# Point mutations in a minibinder against restriction endonuclease subunit S

The target was restriction endonuclease subunit S from Bacillota, or possibly a single domain of it.

Target sequence: MRKVSLGSLVNIRTGKLDANASNPEGKYPFFTCSRETLKIDTYSYDCECVLVAGNGDLNVKYYNGKFDAYQRTYIIESIDKNILNVKYLYYFMQLYVSKLRQMSIGGVIKYIKLNYLTDAKIPLPNIEKQNKIVKVLEKAQELIDKRKAQIEALDQLTQSVFLEMFGDPKTNPKNWDVIPLGELFEIKTGGTPSRENKNYWQNGKIPWVKTTEIKENTILVTEEYITEEGLRNSNAVLLPKNTILIAMYGQGKTRGRTAKLGIEATTNQACAAILPCKEHNPDFIWRQLMMQYQTLRDLGRGGNQPNLNLTLIKQFKIIVPPLSQQNTFAKIIQKIEFQKDLLQKSLVELENNFNSLMQRAFKGELFND

Starting binder, the initial reference: MDDDDDDSEEKDEEVVRVLERMIKKFSKLVKNLESLDSPGKSPPRKKVVDKLREFPPDLKEFIREFKEERR

Computed backbone of the complex, before any changes:
């Protein structure tokens, strides 16, 4: 397949605005280097283009219409759409920029320079073949998006089951008992063995959870492990299966997130650990806490230090319906979660197919000439 | 090796095979969700089931169009 320098096929500009020009009530997209598309009141551009973040996570977006852009966002337009389809360019740029992102992780680049874009070699089949490639890739992406929406619908179903059985915990319309977590459970924090002593970490087999791993999930594996020596010589505590973890510290949306241990594990000092007990179902308790994510974050309000602590966690009140109803709820949710896991595996397969189609498309192996 | 046409045909068959497996397993997933014994949840469950039922036709259409574009 013939390859052509991208610089001969496109016009490349940058935006001109500072990132803080955004307005959440604006009617036009504002493309910055963040993954999230912001809003703005006015526009400087009205075109069909590919937008490439010059720094940050180096994301790639497609847009056709009125917008504005941050000064480090590249705006890439086809000179002649009969020679280079803009959606074809978009899919190529996703593949190409992912390679540049790997170089950024390795410290080879810190940001995308203009010549990285103009010097890129794009496979350039005729426009009819480009259109066929776009059609296949768009349809494959639609299957992925629909599967993601179905997985989200199962999360909404879980929430609906909770609300029908128990009501909203915040308003407690069914008048259940309301009791602080510290009166119901033993609650601990963890610890971090000294990083300077490699005997605490090297060849460790005891899972050690960090707040970044707390993502509204059941934890079955961890990124790091500690040794028995590390456990004995630190404030780390071995916690049983079904312990619920709350992230007390962390950037972004991390504070207030929860997870449940599916294995025995330890945690760092930034996690609160709610130990299981026989009087309450851990799946019920965990799901209630997930529904109250924003309420948990709001406990730590205060401009400069919004972190949570054990005192705040222990004082947090929850509804406490009878154990038999907690167990009924948990059985229903376990069946829903089993189906969700099957859909998530299917999503991986759809993503693998999409990635295979992408690679074949730009190697000239998807359609015979 | 110089078996590019055979590799491409095998890769096409793999895409189709994966999607056909999803169609075959799909009715079981829908039946499992329809059989949930939970109080007072007919409308949310129906919405989820209806959205899931739309997916096999989408997969079949993709397979049909994928095969057509190649021949």
């Amino acid at each position: 397949m013939r390859k052509v320098s991208l610089g001969s096929l496109v016009n490349i500009r940058t935006g001109k605005l500072d990132a803080n020009a955004s307005n959440p009530e604006g009617k036009y997209p504002f493309f910055t280097c963040s993954r999230e598309t912001l809003k703005i009141d006015t526009y400087s551009y009205d075109c069909e283009c590919v937008l490439v973040a010059g720094n940050g996570d180096l994301n790639v977006k497609y847009y056709n219409g009125k917008f504005d852009a941050y000064q480090r966002t590249y705006i890439i337009e086809s000179i002649d759409k009969n020679i280079l389809n803009v959606k074809y360019l978009y899919y190529f740029m996703q593949l190409y920029v992912s390679k540049l992102r790997q170089m950024s992780i390795g410290g080879v680049i810190k940001y995308i320079k203009l010549n990285y874009l103009t010097d890129a070699k794009i496979p350039l089949p005729n426009i009819e073949k480009q259109n066929k490639i776009v059609k296949v890739l768009e349809k494959a992406q639609e299957l992925i998006d629909k599967r993601k929406a179905q997985i989200e619908a199962l999360d909404q179903l879980t929430q609906s089951v909770f609300l029908e059985m128990f009501g909203d915990p915040k308003t407690n319309p069914k008048n259940w008992d309301v009791i602080p977590l510290g009166e119901l459970f033993e609650i601990k924090t963890g610890g971090t063995p000294s990083r300077e002593n490699k005997n605490y970490w090297q060849n460790g087999k005891i899972p050690w959870v960090k707040t970044t791993e707390i993502k509204e999930n059941t934890i079955l594996v961890t990124e790091e492990y500690i040794t028995e020596e590390g456990l004995r010589n630190s404030n780390a505590v071995l916690l049983p299966k079904n312990t619920i973890l709350i992230a007390m510290y962390g950037q972004g949306k991390t504070r207030g997130r929860t997870a449940k241990l599916g294995i025995e594990a330890t945690t760092n000092q930034a996690c609160a650990a709610i130990l299981p007990c026989k009087e309450h179902n851990p799946d019920f308790i965990w799901r209630q806490l997930m529904m109250q994510y924003q309420t948990l974050r709001d406990l730590g309000r205060g401009g400069n230090q919004p972190n949570l602590n054990l005192t705040l966690i222990k004082q947090f009140k929850i509804i406490v319906p009878p154990l038999s109803q907690q167990n009924t709820f948990a059985k229903i949710i376990q069946k829903i979660e089993f189906q969700k896991d099957l859909l998530q595996k299917s999503l991986v397969e759809l993503e693998n197919n999409f990635n295979s189609l992408m690679q074949r498309a730009f190697k000239g192996e998807l359609f015979n000439d | 090796m110089d078996d590019d046409d055979d590799d491409s045909e095998e890769k096409d068959e793999e895409v189709v095979r994966v999607l056909e497996r999803m169609i075959k397993k799909f009715s079981k997933l829908v039946k499992n969700l329809e059989s949930l014994d939970s109080p007072g949840k007919s409308p949310p469950r129906k919405k989820v089931v209806d959205k899931l039922r739309e997916f096999p036709p989408d997969l079949k259409e993709f397979i049909r169009e994928f095969k057509e574009e190649r021949r």

Every structure and effect on binding described here was computed, with mutants compared by an interface score and not by experiment.

## 1. K41R

K41R was a poorer predicted binder than the reference and was dropped. Lys41, in the loop between the binder's two helices, had only grazed target Glu164. Arginine kept the positive charge in a bulkier group, but the mutant could not be placed reliably on the target, so its contacts offered no explanation.

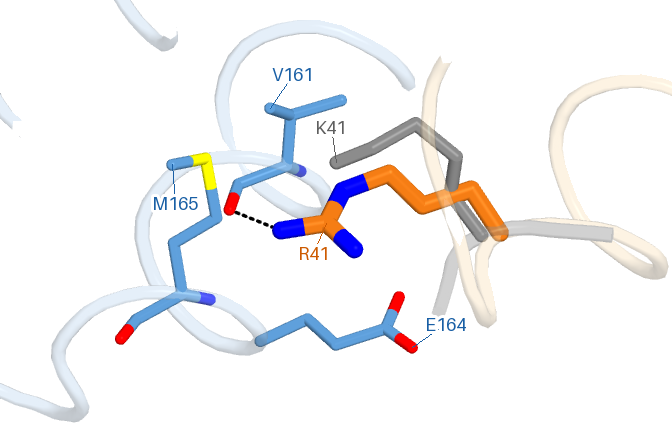
The K41R site, with the old side chain in gray, the new one in orange and target Val161, Glu164 and Met165 in blue. These views use one predicted model apiece and draw its polar contacts as dashes; the text counts only contacts that most of the models share.

## 2. L19K

With L19K, in binder helix 1, the modelled interaction became weaker, and the reference stood. Leu19 had made marginal contact with target Leu350 and Asn353, and the mutant's binding geometry was uncertain. A charged side chain may have been poorly accommodated in these partly nonpolar surroundings.

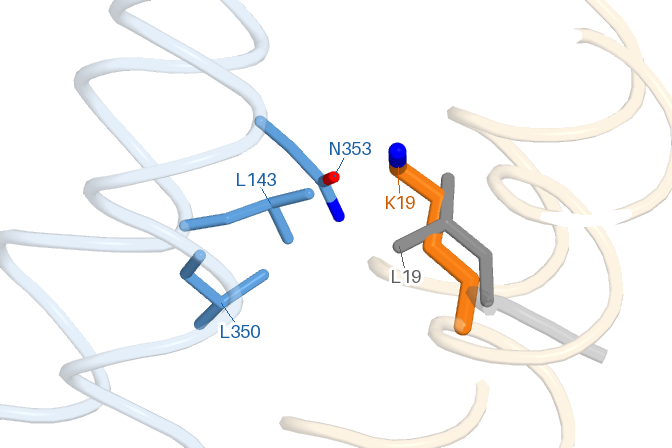
L19K with target Leu143, Leu350 and Asn353.

## 3. G40R

The loop mutation G40R was inferior by the score and was not kept. Binder Gly40 had lain just within reach of target Glu164. Although arginine can pair with glutamate, no dependable complex emerged to support such a pairing. The loop may have needed glycine's small size or backbone freedom.

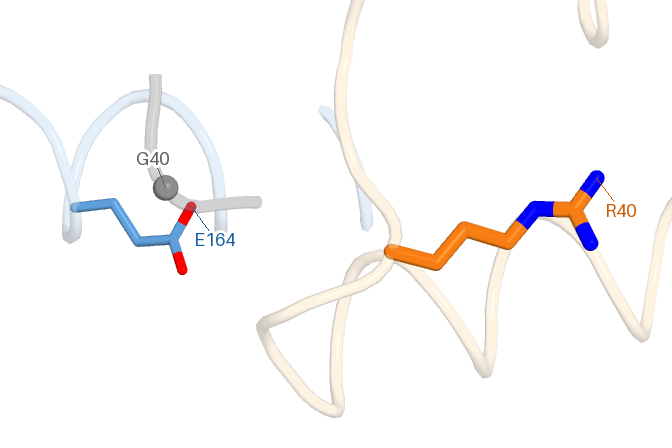
The G40R mutant laid onto the reference pose, with target Glu164.

## 4. D58E

The predicted effect of D58E, in binder helix 2, was negative, so aspartate stayed. Asp58 had rested against target Lys146 and formed a salt bridge with it. Glutamate carries the same charge one methylene farther out, which may have spoiled that geometry, although the mutant's placement was too uncertain to tell.

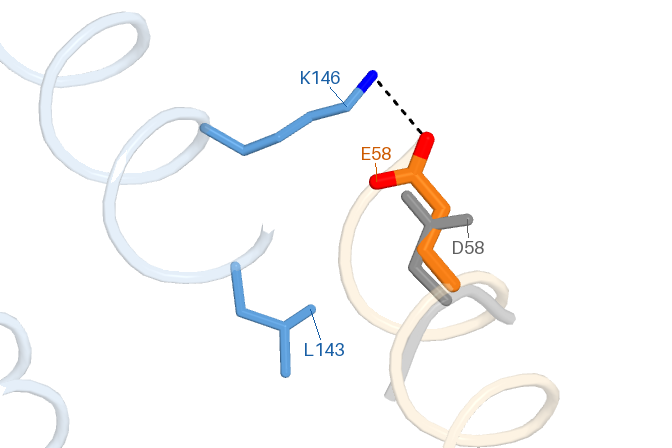
D58E with target Leu143 and Lys146.

## 5. M22Q

M22Q made the modelled interaction stronger, and this mutant became the reference. In binder helix 1, Met22 had lain against target Ser346, Glu349 and Leu350. Gln22 still met Ser346 and Leu350, and it formed hydrogen bonds to Glu349 and to the side chain and backbone of Ser346. Nearby, binder Arg21 gained a salt bridge with target Glu349, and the backbone of binder Val15 gained a hydrogen bond to target Asn353. An amide of roughly methionine's length probably suited this patch because it filled similar space while satisfying polar groups.

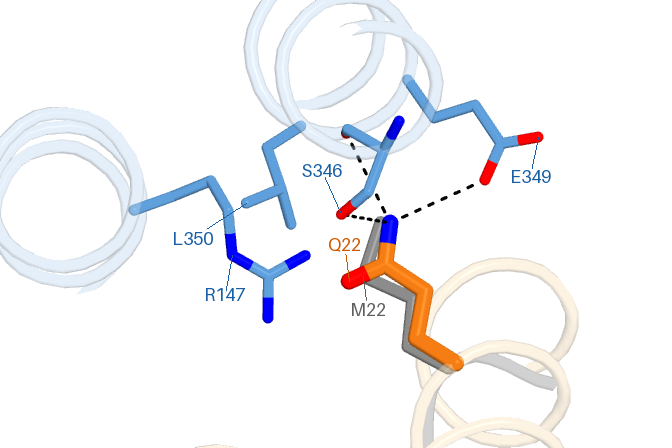
M22Q with target Arg147, Ser346, Glu349 and Leu350.

## 6. R70Y

R70Y gave a far poorer predicted binder and was discarded. At the end of binder helix 2, Arg70 had leaned on target Leu366 and hydrogen-bonded to its backbone, despite the nearby positive charge of target Arg360. Tyrosine removed that like-charge pairing, but the mutant had no trustworthy binding mode. Arginine's reach and hydrogen bonding may have outweighed any repulsion.

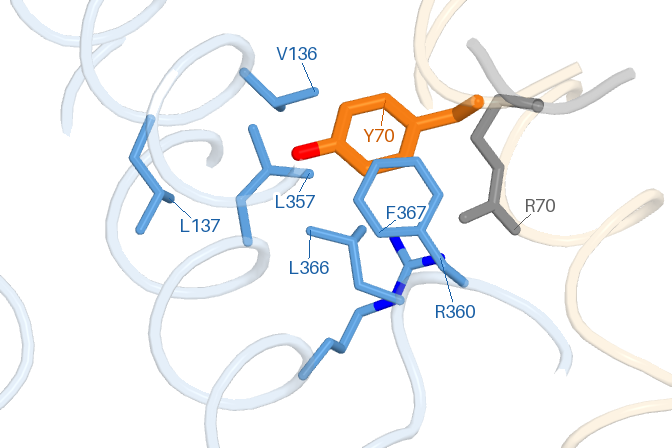
The R70Y mutant laid onto the reference pose, with target residues including Arg360, Leu366 and Phe367.

## 7. P44M

P44M was superior by the score and joined M22Q in the reference. Early in binder helix 2, Pro44 had contacted target Ser160. Met44 kept that contact and also reached target Leu157, while binder Val48 lost its contact with target Leu154. The longer, flexible side chain plausibly helped by covering more nonpolar surface, though removing proline's backbone constraint could also have contributed.

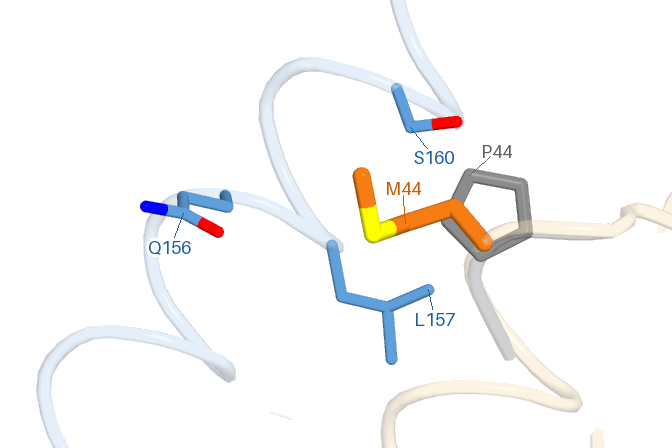
P44M with target Gln156, Leu157 and Ser160.

## 8. D37F

The modelled interaction became much weaker with D37F, which was rejected. In the binder loop, Asp37 had only brushed target Ile332, whereas Phe37 settled against target Leu157. Binder Leu33 and Leu36 lost their contacts with target Leu154 and Ile336, respectively, and the backbone hydrogen bond between binder Val15 and target Asn353 disappeared.

Salt bridges formed from binder Lys11 to target Glu365 and from binder Arg45 to target Glu164, along with a hydrogen bond from binder Gln22 to target Arg147. Such scattered changes suggested that the binder had shifted to accommodate the ring, at a cost the new contacts did not repay.

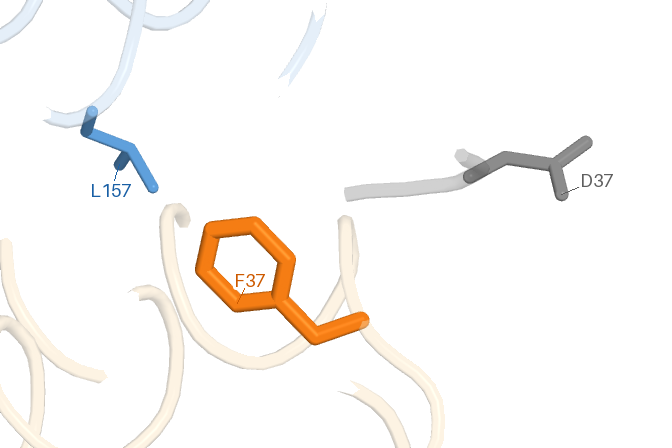
D37F with target Leu157, the reference binder being laid onto the mutant's pose.

## 9. E69L

E69L had a positive predicted effect and was carried forward. Near the end of binder helix 2, Glu69 had formed a salt bridge with target Lys135 and touched target Phe367. Leu69 gave up the bridge and nestled among target Lys132, Lys135 and Phe367. An aromatic ring and the aliphatic stems of lysines can form a nonpolar site, which may explain the preference. Elsewhere, binder Ser42 gained a hydrogen bond to target Glu164, and binder Phe62 and Arg70 gained contacts with target Val136 and Phe367, respectively.

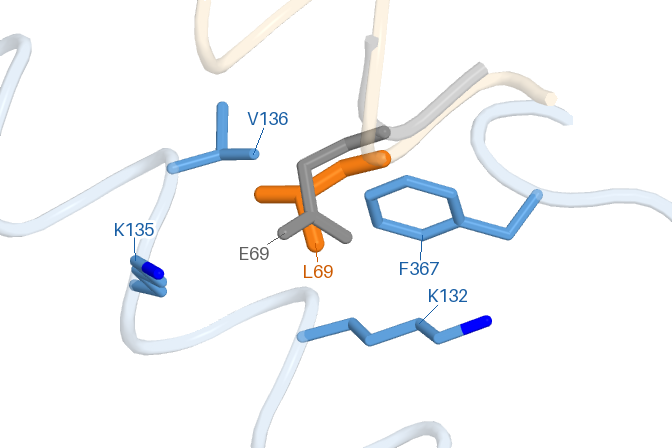
E69L with target Lys132, Lys135, Val136 and Phe367.

## 10. V18M

By the score, V18M was inferior, and the reference kept valine. Both side chains at this position in binder helix 1 lay against target Glu349 and Asn353. With methionine, however, binder Arg21 lost its salt bridge to Glu349 and binder Val15 lost its backbone hydrogen bond to Asn353. The larger residue may have disturbed these neighbours, and a new contact between binder Leu69 and target Val136 apparently did not compensate.

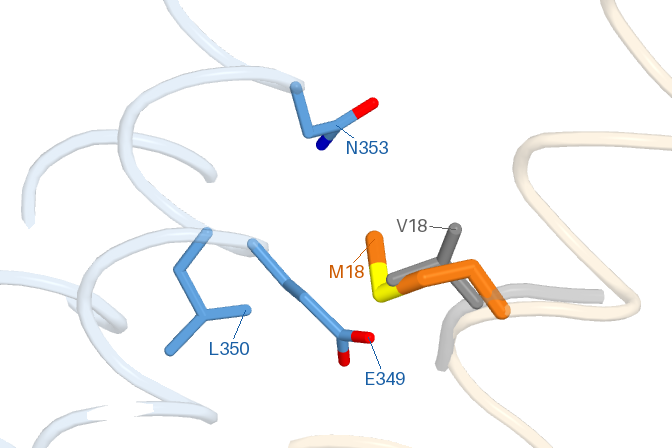
V18M with target Glu349, Leu350 and Asn353.

## 11. L29V

L29V yielded a better predicted binder, which became the reference. In binder helix 1, Leu29 had touched target Gln339 and Leu343, while the smaller Val29 retained only Gln339. Since nothing was gained elsewhere, the contacts did not explain the improvement.

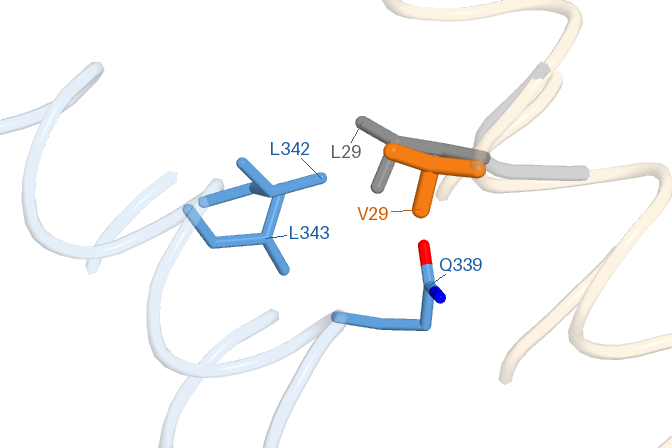
L29V with target Gln339, Leu342 and Leu343.

## 12. N32T

N32T left the modelled interaction essentially unchanged and was not adopted. Asn32 and Thr32, in binder helix 1, each rested on target Gln339, suggesting that either small polar side chain could supply this contact.

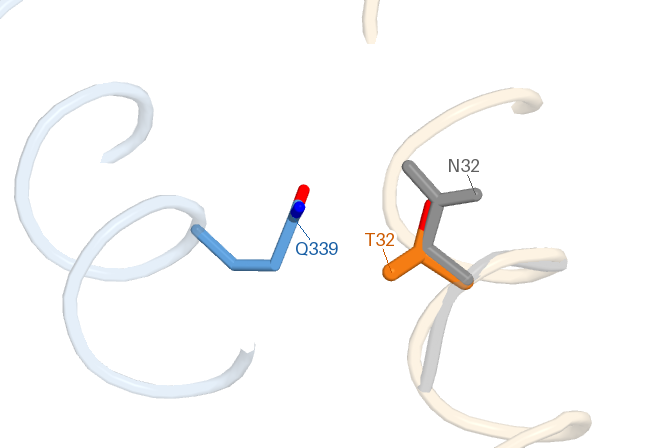
N32T with target Gln339.

## 13. F26T

With F26T, the modelled interaction grew stronger, and the mutation entered the reference. Phe26, in binder helix 1, had pressed against target Arg147 and Leu343, whereas Thr26 hydrogen-bonded to Arg147. Binder Lys25 gained a salt bridge with target Glu349, binder Val29 reached target Leu343, and binder Asn32 gained a hydrogen bond to target Gln339. Hydrogen bonds were lost between binder Gln22 and the backbone of target Ser346, and between the backbone of binder Lys51 and target Gln150. Exchanging a bulky ring for a small hydroxyl-bearing side chain may have let the helix seat better while giving Arg147 a polar partner.

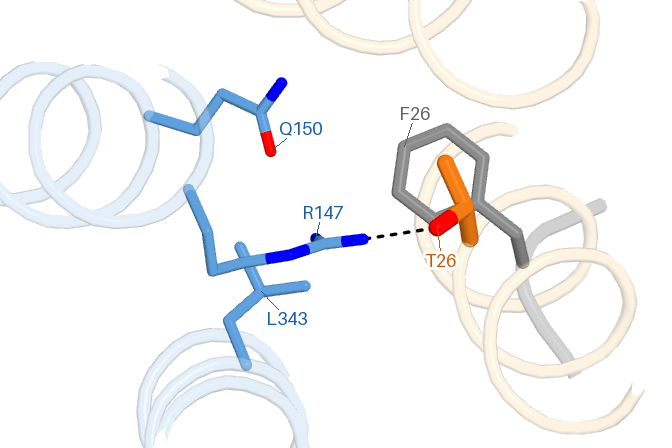
F26T with target Arg147, Gln150 and Leu343.

## 14. S8P

The predicted effect of S8P was about neutral, so serine remained. In the reference, Ser8, early in binder helix 1, only skimmed target Arg360 and Glu365, and Pro8 kept just a glancing contact with Arg360. Proline is often tolerated near the start of a helix, and this position seemed to have little to lose.

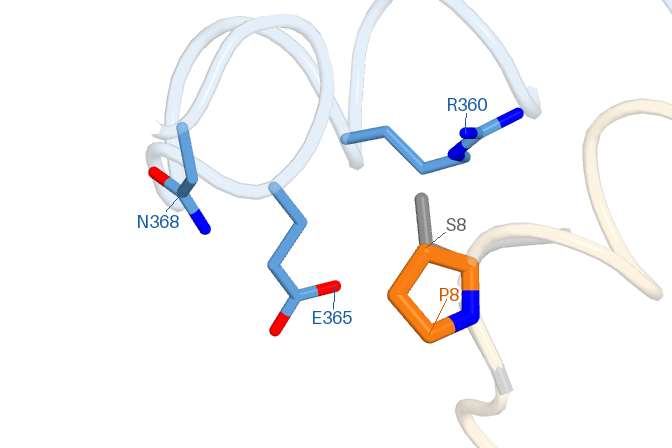
S8P with target Arg360, Glu365 and Asn368.

## Final design and target preferences

The best design carried M22Q/F26T/V29 in helix 1 and P44M/E69L in helix 2, the valine coming from L29V. It was a far better predicted binder than the start, and its interface was modelled with confidence.

Final sequence: MDDDDDDSEEKDEEVVRVLERQIKKTSKVVKNLESLDSPGKSPMRKKVVDKLREFPPDLKEFIREFKELRR

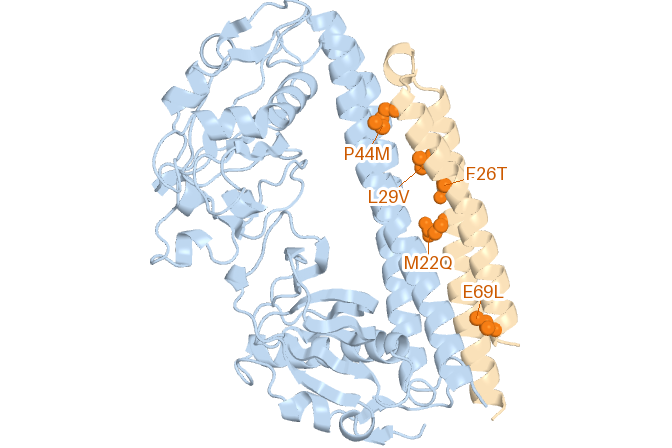
The final complex, with the target in pale blue, the binder in pale orange and side chains differing from the start as orange spheres.

In the middle of binder helix 1, the predictions favored hydrogen-bonding side chains: Gln22 facing target Ser346 and Glu349, and Thr26 facing target Arg147. Compact valines were preferred at binder positions 18 and 29. In the final model, salt bridges linked binder Arg21 and Lys25 to target Glu349, and binder Lys11 and Asp12 to target Glu365 and Arg360, respectively.

On helix 2, the predictions favored nonpolar Met44 against target Leu157 and Leu69 against target Phe367 and the neighbouring lysines. Between them, binder Phe55, Leu59, Phe62 and Phe66, which were never mutated, covered a strip including target Val136 and Leu143. Binder Asp58, paired with target Lys146, was preferred to glutamate, and binder Arg70, bonded to the backbone of target Leu366, was strongly preferred to tyrosine.

The predictions also argued against lysine at binder position 19, methionine at 18, and the larger residues tried in the loop: arginine at 40 or 41 and, especially, phenylalanine at 37.